The target was an archaeal carbon monoxide dehydrogenase.

Target sequence: MHFEGTFTVRASSTRVWSFFLSPQEFSSAIDDPHTIEVIDADHFRGTIKAGVAFIRGTFTWSATVKERVPPERAQMAVHGSGMGSAFDIVATLSVSESAGLTTVKWAADVQMSGTIATTGARLLQGTTEKKTNAFFENARKMLEGA

Starting minibinder: LQEEIKKEAEEYQEELAEKHGVSIELLDLSLKSGSLSIKVTFPDGSSEEANLDLKEEIKKKPEDDLEHFVLEKIAEAVMRIIFNYKERMKALN

Folding the sequences together gives this model.
């Protein structure tokens, strides 16, 4: 599954870059109960309580920053598993600023397997879109000062 | 809204039917009464139904969340029926 979009926020590109490249900061925009442990600058892991339909529970995950070109773009890979299921995400972002607005162009390639995949693409895509929209709305509030 | 969500529900149940090798019928879907009824028919000809009362949950949902909510309830019902069928077939052997 491929997802992409743009996120525009009234904050400096430096602030936006810092937010999205800090696990402690961007994880606070995630609505689902979660934990996070920073191993080093490019590696972190944790748990998240999430799911779809009746496949709900704790997933363990690990993340690696694959590319970091400050202040312009980054790439991160995430692998997680739980509830008889697994997911793999490759996410990219690009940051630009104009006239007091910062735009983040983002994309994510998501693969899911196991029990969660049996719910079908239509529901998985809808669930992912809702989670993504909530994340970016929370991020906007944090960056613009709610 | 009701007709649009019913169309999406019909398309989704067809996806599930194909993926799981079963027949699915959306017997009833009413946002006003909050009813959802689904019948799953297995290749051996046996069938099971789920009848859900979603009235209170639908009242709480924003209008733009209703489609996803209905699809999620269809998934929950169908997958439970399939799981129970597989467990019953294992017990018969």
């Amino acid at each position: 599954m491929h997802f992409e979009g743009t996120f525009t926020v009234r904050a400096s590109s430096t602030r936006v870059w810092s937010f999205f490249l800090s696990p402690q900061e961007f994880s606070s925009a995630i609505d689902d109960p979660h934990t996070i442990e920073v191993i080093d600058a490019d590696h972190f892991r944790g748990t998240i309580k999430a799911g779809v339909a009746f496949i709900r529970g704790t997933f363990t995950w690990s993340a690696t920053v694959k590319e970091r070109v400050p202040p312009e773009r980054a790439q991160m890979a995430v692998h997680g598993s739980g509830m008889g299921s697994a997911f793999d995400i490759v996410a990219t972002l690009s940051v630009s600023e104009s006239a007091g607005l910062t735009t983040v162009k983002w994309a994510a390639d998501v693969q899911m397997s196991g029990t969660i995949a049996t719910t079908g693409a239509r529901l998985l895509q809808g669930t992912t879109e809702k989670k993504t929209n909530a994340f970016f709305e929370n991020a906007r509030k944090m960056l613009e000062g709610a | 809204l009701q007709e649009e969500i019913k169309k999406e529900a019909e398309e989704y149940q067809e996806e599930l039917a194909e993926k799981h090798g079963v027949s699915i019928e959306l017997l009833d879907l009413s946002l006003k009464s909050g009813s959802l009824s689904i019948k799953v028919t297995f290749p051996d000809g046996s069938s099971e139904e789920a009848n859900l009362d979603l009235k209170e949950e639908i009242k709480k949902k924003p209008e733009d969340d209703l489609e996803h909510f209905v699809l999620e309830k269809i998934a929950e019902a169908v997958m439970r029926i399939i799981f129970n069928y597989k467990e019953r077939m294992k017990a018969l052997n």

Every structure described here, and every gain, loss or tie, was a computational estimate rather than a measurement.

The first variant, E11I/Y12T/E76K, ranked far worse than the starting design, its parent. On the binder's first helix, Glu11 had formed a salt bridge with target Arg122, while Tyr12 lay against target Arg122 and Leu123 and hydrogen-bonded to the backbone of Thr119. Glu76, on the binder's third helix, had rested on target Ala53. Threonine lacks tyrosine's reach, which may have mattered, but the variant could not be placed reliably on the target and no single replacement could be blamed.

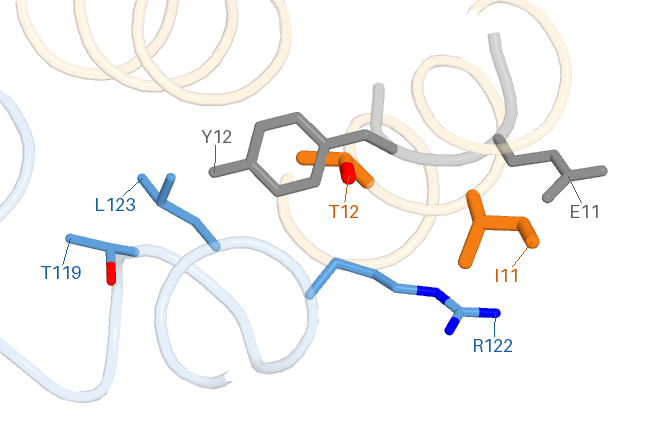
Y12T and E11I near target Thr119, Arg122 and Leu123, with old side chains in gray, new ones in orange and target residues in blue. In every panel, a dashed line is a polar contact in that particular model; the text follows the consensus of the predictions, so the two can differ.

Y12T/L16Q/H68W was predicted to be very harmful. Besides removing the same tyrosine, it changed binder Leu16, which had touched target Thr119, and His68 on the third helix. That histidine had nestled among target Leu123, Gly126, Thr127 and Lys130, hydrogen-bonding to Thr127. Tryptophan may have been too bulky there, although no dependable model of the complex emerged to show it.

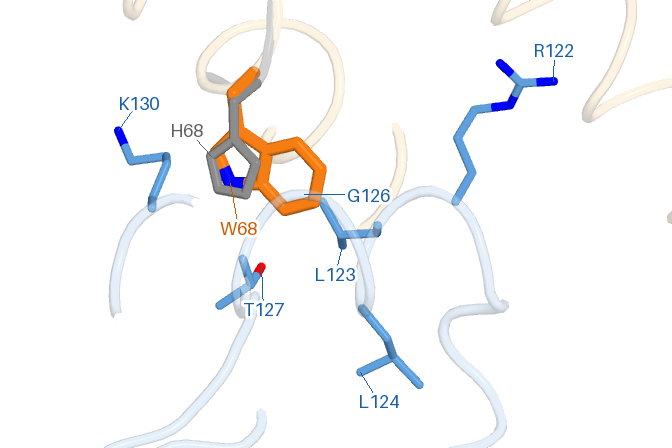
H68W near target Leu123, Gly126, Thr127 and Lys130, with the variant laid onto the parent's pose.

E11L improved predicted binding and became the new parent. The salt bridge to target Arg122 gave way to leucine packing against the same residue, and binder Lys19 lost its contact with target Gly120. Arginine has a stretch of hydrocarbon below its charged tip, and binder Glu8 already offered that tip a partner, so a nonpolar neighbor may have been worth more than another acid.

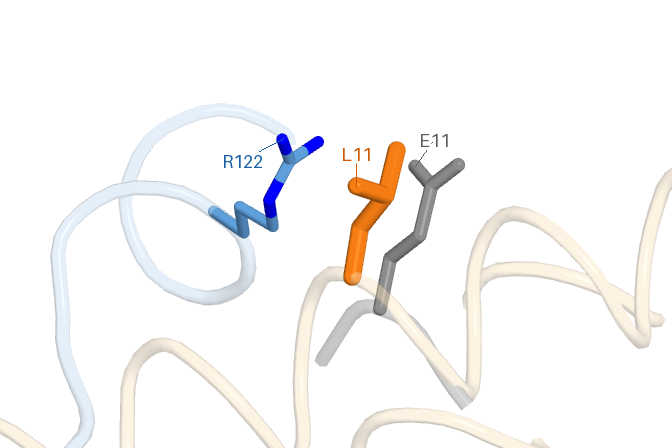
E11L beside target Arg122.

With H20L/S30N/H68E/M79Y, predicted binding was greatly reduced. In the parent, binder His20 had hydrogen-bonded to the backbone of target Thr118, His68 to target Thr127, and Met79 had leaned on target Phe54. Ser30, on the binder's first strand, had no lasting contact. Losing both histidines was a plausible cause, but the variant's position on the target was too uncertain to confirm it.

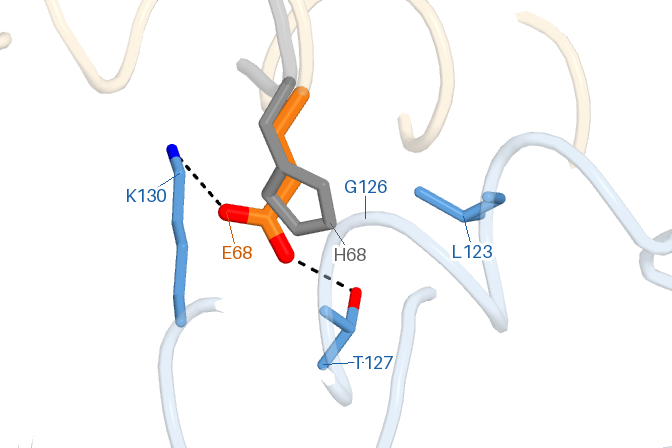
H68E among target Leu123, Gly126, Thr127 and Lys130.

K19M/S35T/M79H ranked better, and all three replacements were carried forward. On the first helix, Lys19 had touched only target Thr118, whereas methionine also reached Gly120, suggesting that a flexible, uncharged chain suited this patch. Binder His79 sat against target Phe54 as methionine had, and position 35, on the second strand, stayed out of the interface. Position 19 offered the most visible explanation, but its contribution was not isolated.

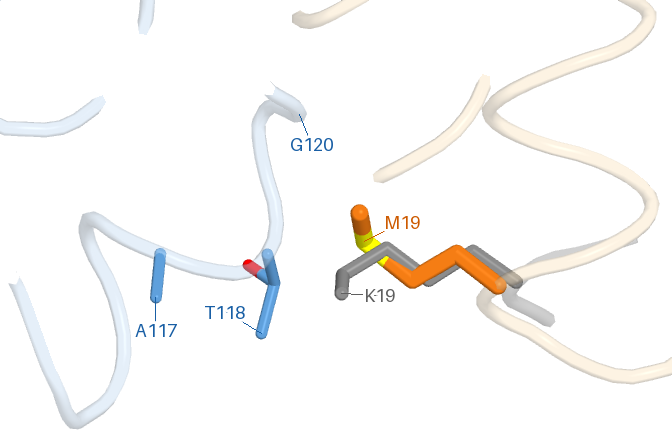
K19M beside target Ala117, Thr118 and Gly120.

E72W/A75Q/H79I, all on the third helix, ranked far below the new parent. Binder Glu72 had made a salt bridge with target Arg56, hydrogen-bonded to the backbone of Ala53, and pressed against Ala53 and Leu123. Binder Ala75 had only grazed target Ala53, Phe54 and Leu123, and His79 had met Phe54. No convincing complex was found, perhaps because the variant removed a charge pair while adding bulk where there was little room.

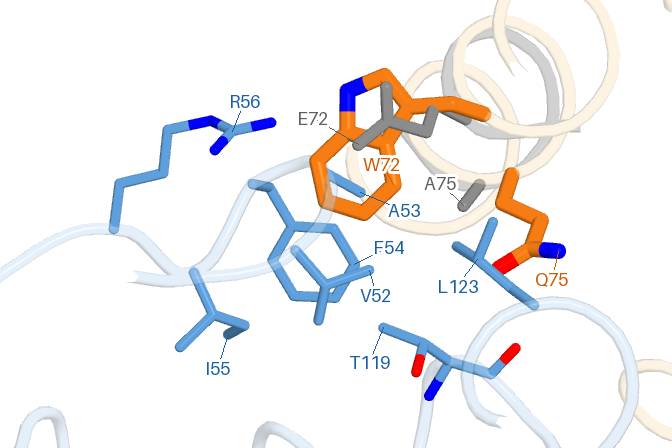
E72W and A75Q near target Ala53, Phe54, Arg56 and Leu123, with the variant laid onto the parent's pose.

M19F was predicted to be harmful. Phenylalanine kept methionine's contact with target Thr118 but lost the one with Gly120. Being hydrophobic was apparently not enough here: a rigid ring may follow this surface less well than a chain that can bend.

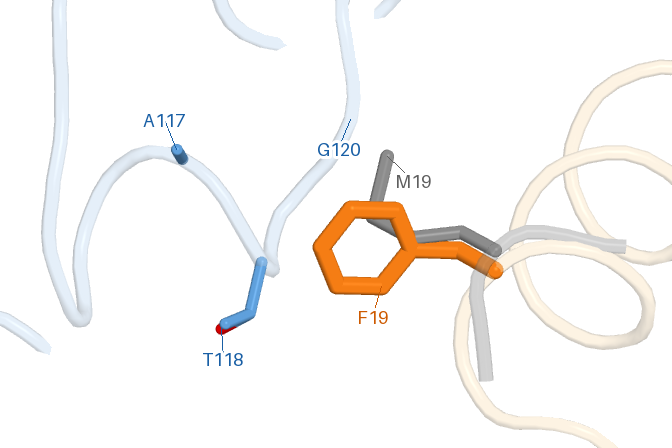
M19F beside target Ala117, Thr118 and Gly120.

H20S/A75L/H79E sharply reduced predicted binding. It shortened the binder side chain that had bonded to the backbone of target Thr118, enlarged the small Ala75, and put an acid where His79 had met target Phe54. Any of these could have hurt, and without a trustworthy bound structure the cause remained open.

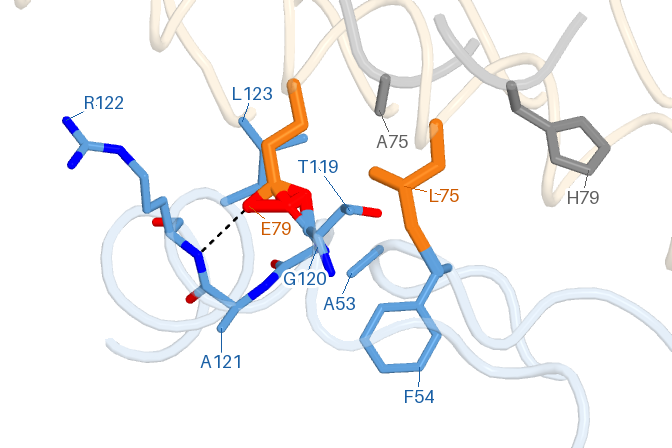
A75L and H79E near target Ala53, Phe54, Thr119 and Leu123.

K60E left predicted binding about unchanged, and the parent was kept. Neither lysine nor glutamate at this site on the binder's second helix made lasting contact with the target, which probably explained why reversing the charge mattered so little.

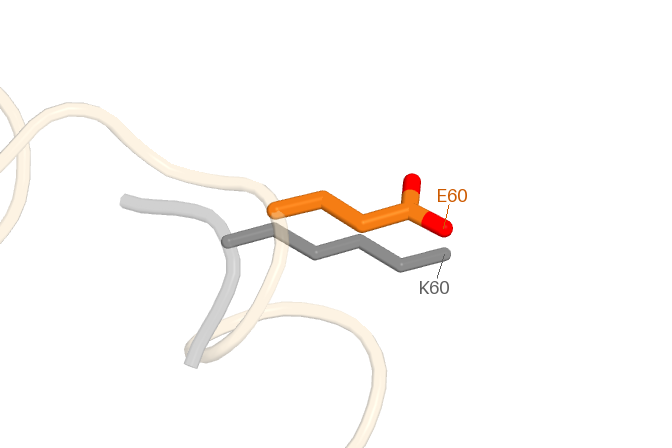
K60E, with no target residue close enough to be drawn.

L11I/L71F/E72V/E76V ranked worse. Binder Ile11 only brushed target Arg122, and Glu15 stopped packing against it, although the new Phe71 now reached that arginine. Val72 gave up the salt bridge to target Arg56 and the backbone bond to Ala53, while Val76 kept target Ala53 but lost Phe54. Binder His79 gained a hydrogen bond to the backbone of target Thr118, but the new contacts seemingly did not cover the losses.

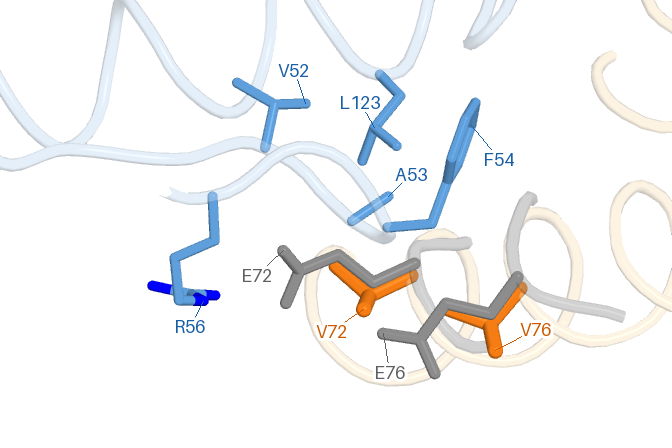
E72V and E76V near target Ala53, Phe54 and Arg56.

Predicted binding fell steeply with E8D/L16Y/E72I/E76Q. Binder Glu8 and Glu72 had paired with target Arg122 and Arg56 respectively, and this variant shortened the first acid and removed the second. It also put a large ring at position 16, close to target Thr118 and Thr119, and neutralized position 76, beside target Ala53 and Phe54. Disturbing both salt bridges may have been costly, though the new contacts could not be modelled with confidence.

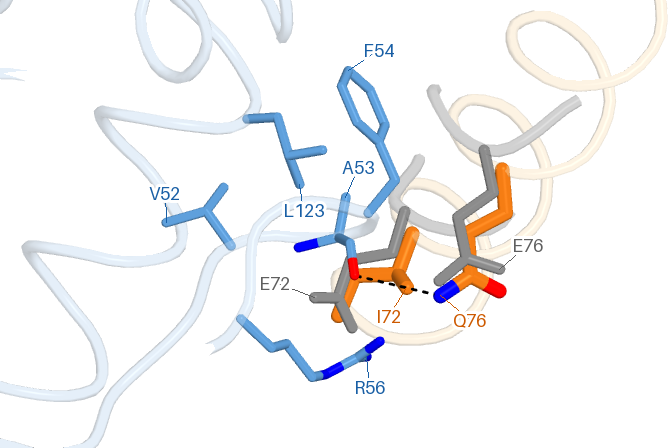
E72I and E76Q near target Ala53, Phe54, Arg56 and Leu123.

D65Q/E72V/E76D was predicted to be harmful. On the third helix, Gln65 still touched target Lys130 but could not form aspartate's salt bridge. Val72 rested on target Ala53 without glutamate's hydrogen bond or its link to Arg56. Binder Asp76 found a hydrogen bond to the backbone of target Phe54, which appeared too little to offset the lost charge pairing.

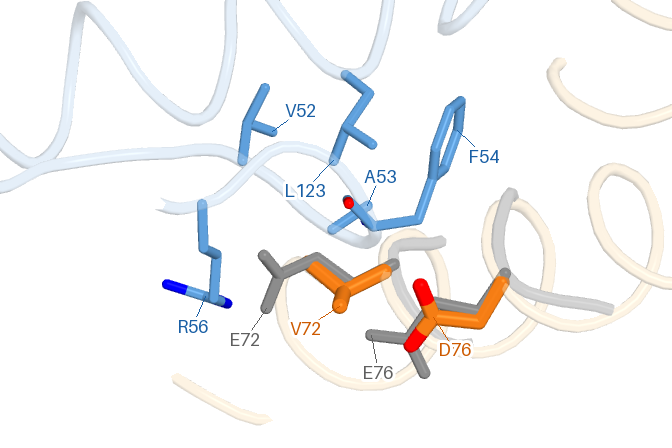
E72V and E76D near target Ala53, Phe54 and Arg56.

F83K was predicted to be harmless, ranking about level with the parent, and was not adopted at this point. The site lay farther along the third helix, where neither the aromatic ring nor the lysine consistently touched the target.

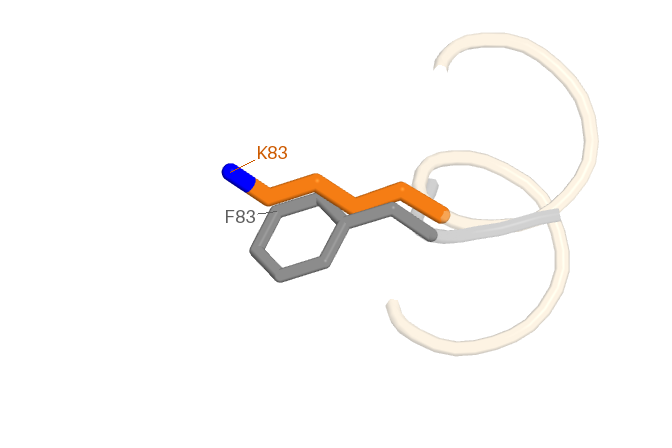
F83K, with no target residue near enough to show.

L16Q reduced predicted binding. Leucine had made only glancing contact with target Thr118 and Thr119, while glutamine hydrogen-bonded to the backbone of both, so the contacts alone did not explain the result. One possibility was that the new bonds failed to repay the cost of stripping water from a polar amide.

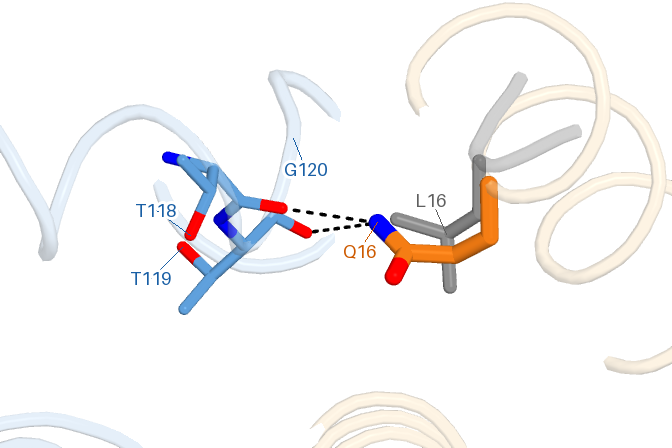
L16Q beside target Thr118, Thr119 and Gly120.

M19E ranked far worse than the parent. Methionine had covered target Thr118 and Gly120, and with glutamate the binder had no well-defined place on the target. As the only replacement, it suggested that a negative charge was poorly tolerated against this uncharged patch.

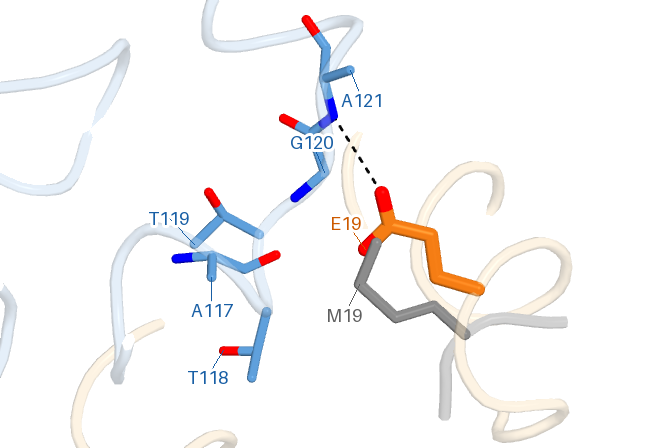
M19E near target Thr118, Gly120 and Ala121.

Y12Q/H68Y/E76V/H79L was predicted to be severely harmful. It altered the binder rings that had engaged target Thr119 and Arg122 (Tyr12) and target Thr127 (His68), along with both residues resting on target Phe54. The modelled complex was too uncertain to interpret, but disturbing so much of the interface at once probably left little to hold it together.

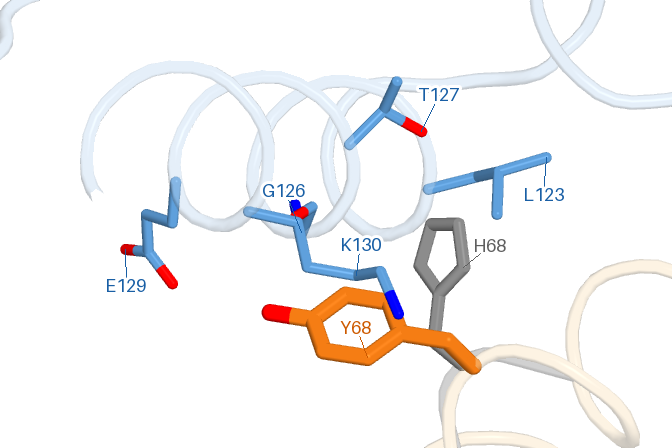
H68Y near target Gly126, Thr127 and Lys130, with the variant laid onto the parent's pose.

I5V/E10R/K61E/F83K was predicted to be helpful and became the parent. Binder positions 5 and 10 lay on the first helix, 61 in a loop and 83 on the third helix. None held a steady contact with the target before or after, so the interface offered no explanation. An effect on the binder's own fold or surface charge was possible, and F83K alone had made no appreciable difference.

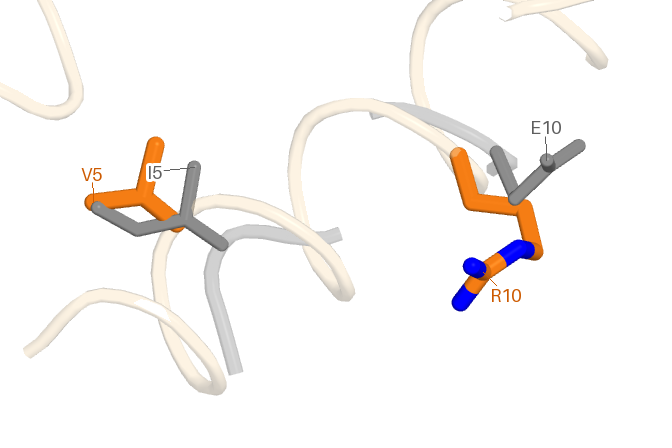
I5V and E10R, with no target residue close enough to be drawn.

E72R greatly reduced predicted binding. Arginine still touched target Ala53, but lost the hydrogen bond to its backbone and the contact with Leu123. It also placed a positive charge near target Arg56, where glutamate had formed a salt bridge. Turning attraction into repulsion was the likely cause.

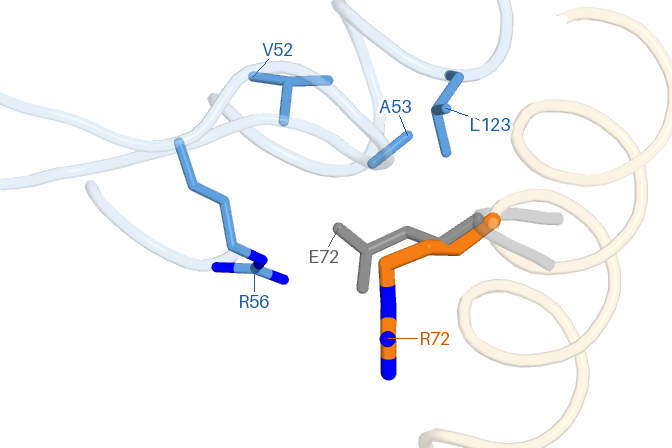
E72R near target Ala53, Arg56 and Leu123.

The best design overall carried I5V/E10R/E11L/K19M/S35T/K61E/M79H/F83K. It ranked far better than the start, and its interface was predicted with confidence.

Final sequence: LQEEVKKEARLYQEELAEMHGVSIELLDLSLKSGTLSIKVTFPDGSSEEANLDLKEEIKKEPEDDLEHFVLEKIAEAVHRIIKNYKERMKALN

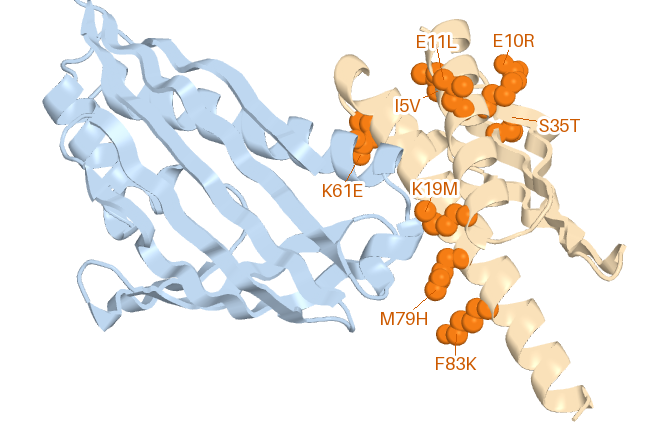
The whole final complex, with the target in pale blue, the binder in pale orange and the side chains that differ from the start as orange spheres.

The predictions favored a binder that held this target with its first and third helices. The first followed target Thr118 to Leu123, with Glu8 pairing with the charge of target Arg122 and Leu11 packing beside it. Binder Tyr12, Glu15 and His20 supplied hydrogen bonds to the target's backbone, and position 19 did best with a flexible, nonpolar methionine over target Thr118 and Gly120.

On the third helix, the predictions favored glutamate at 72, facing target Arg56 and the backbone of Ala53. The best design also had an acid at 65 for target Lys130, histidine at 68 for target Thr127, and Glu76 and His79 against target Phe54, although these positions were only ever changed alongside others.

The clearest things to avoid were a positive charge at binder position 72, an acid or a phenylalanine at 19, and glutamine at 16, even though it added hydrogen bonds. Every variant that replaced Tyr12, His20 or His68, or enlarged Ala75, also ranked far worse, so the predictions favored leaving them alone, with the caution that none was tested singly.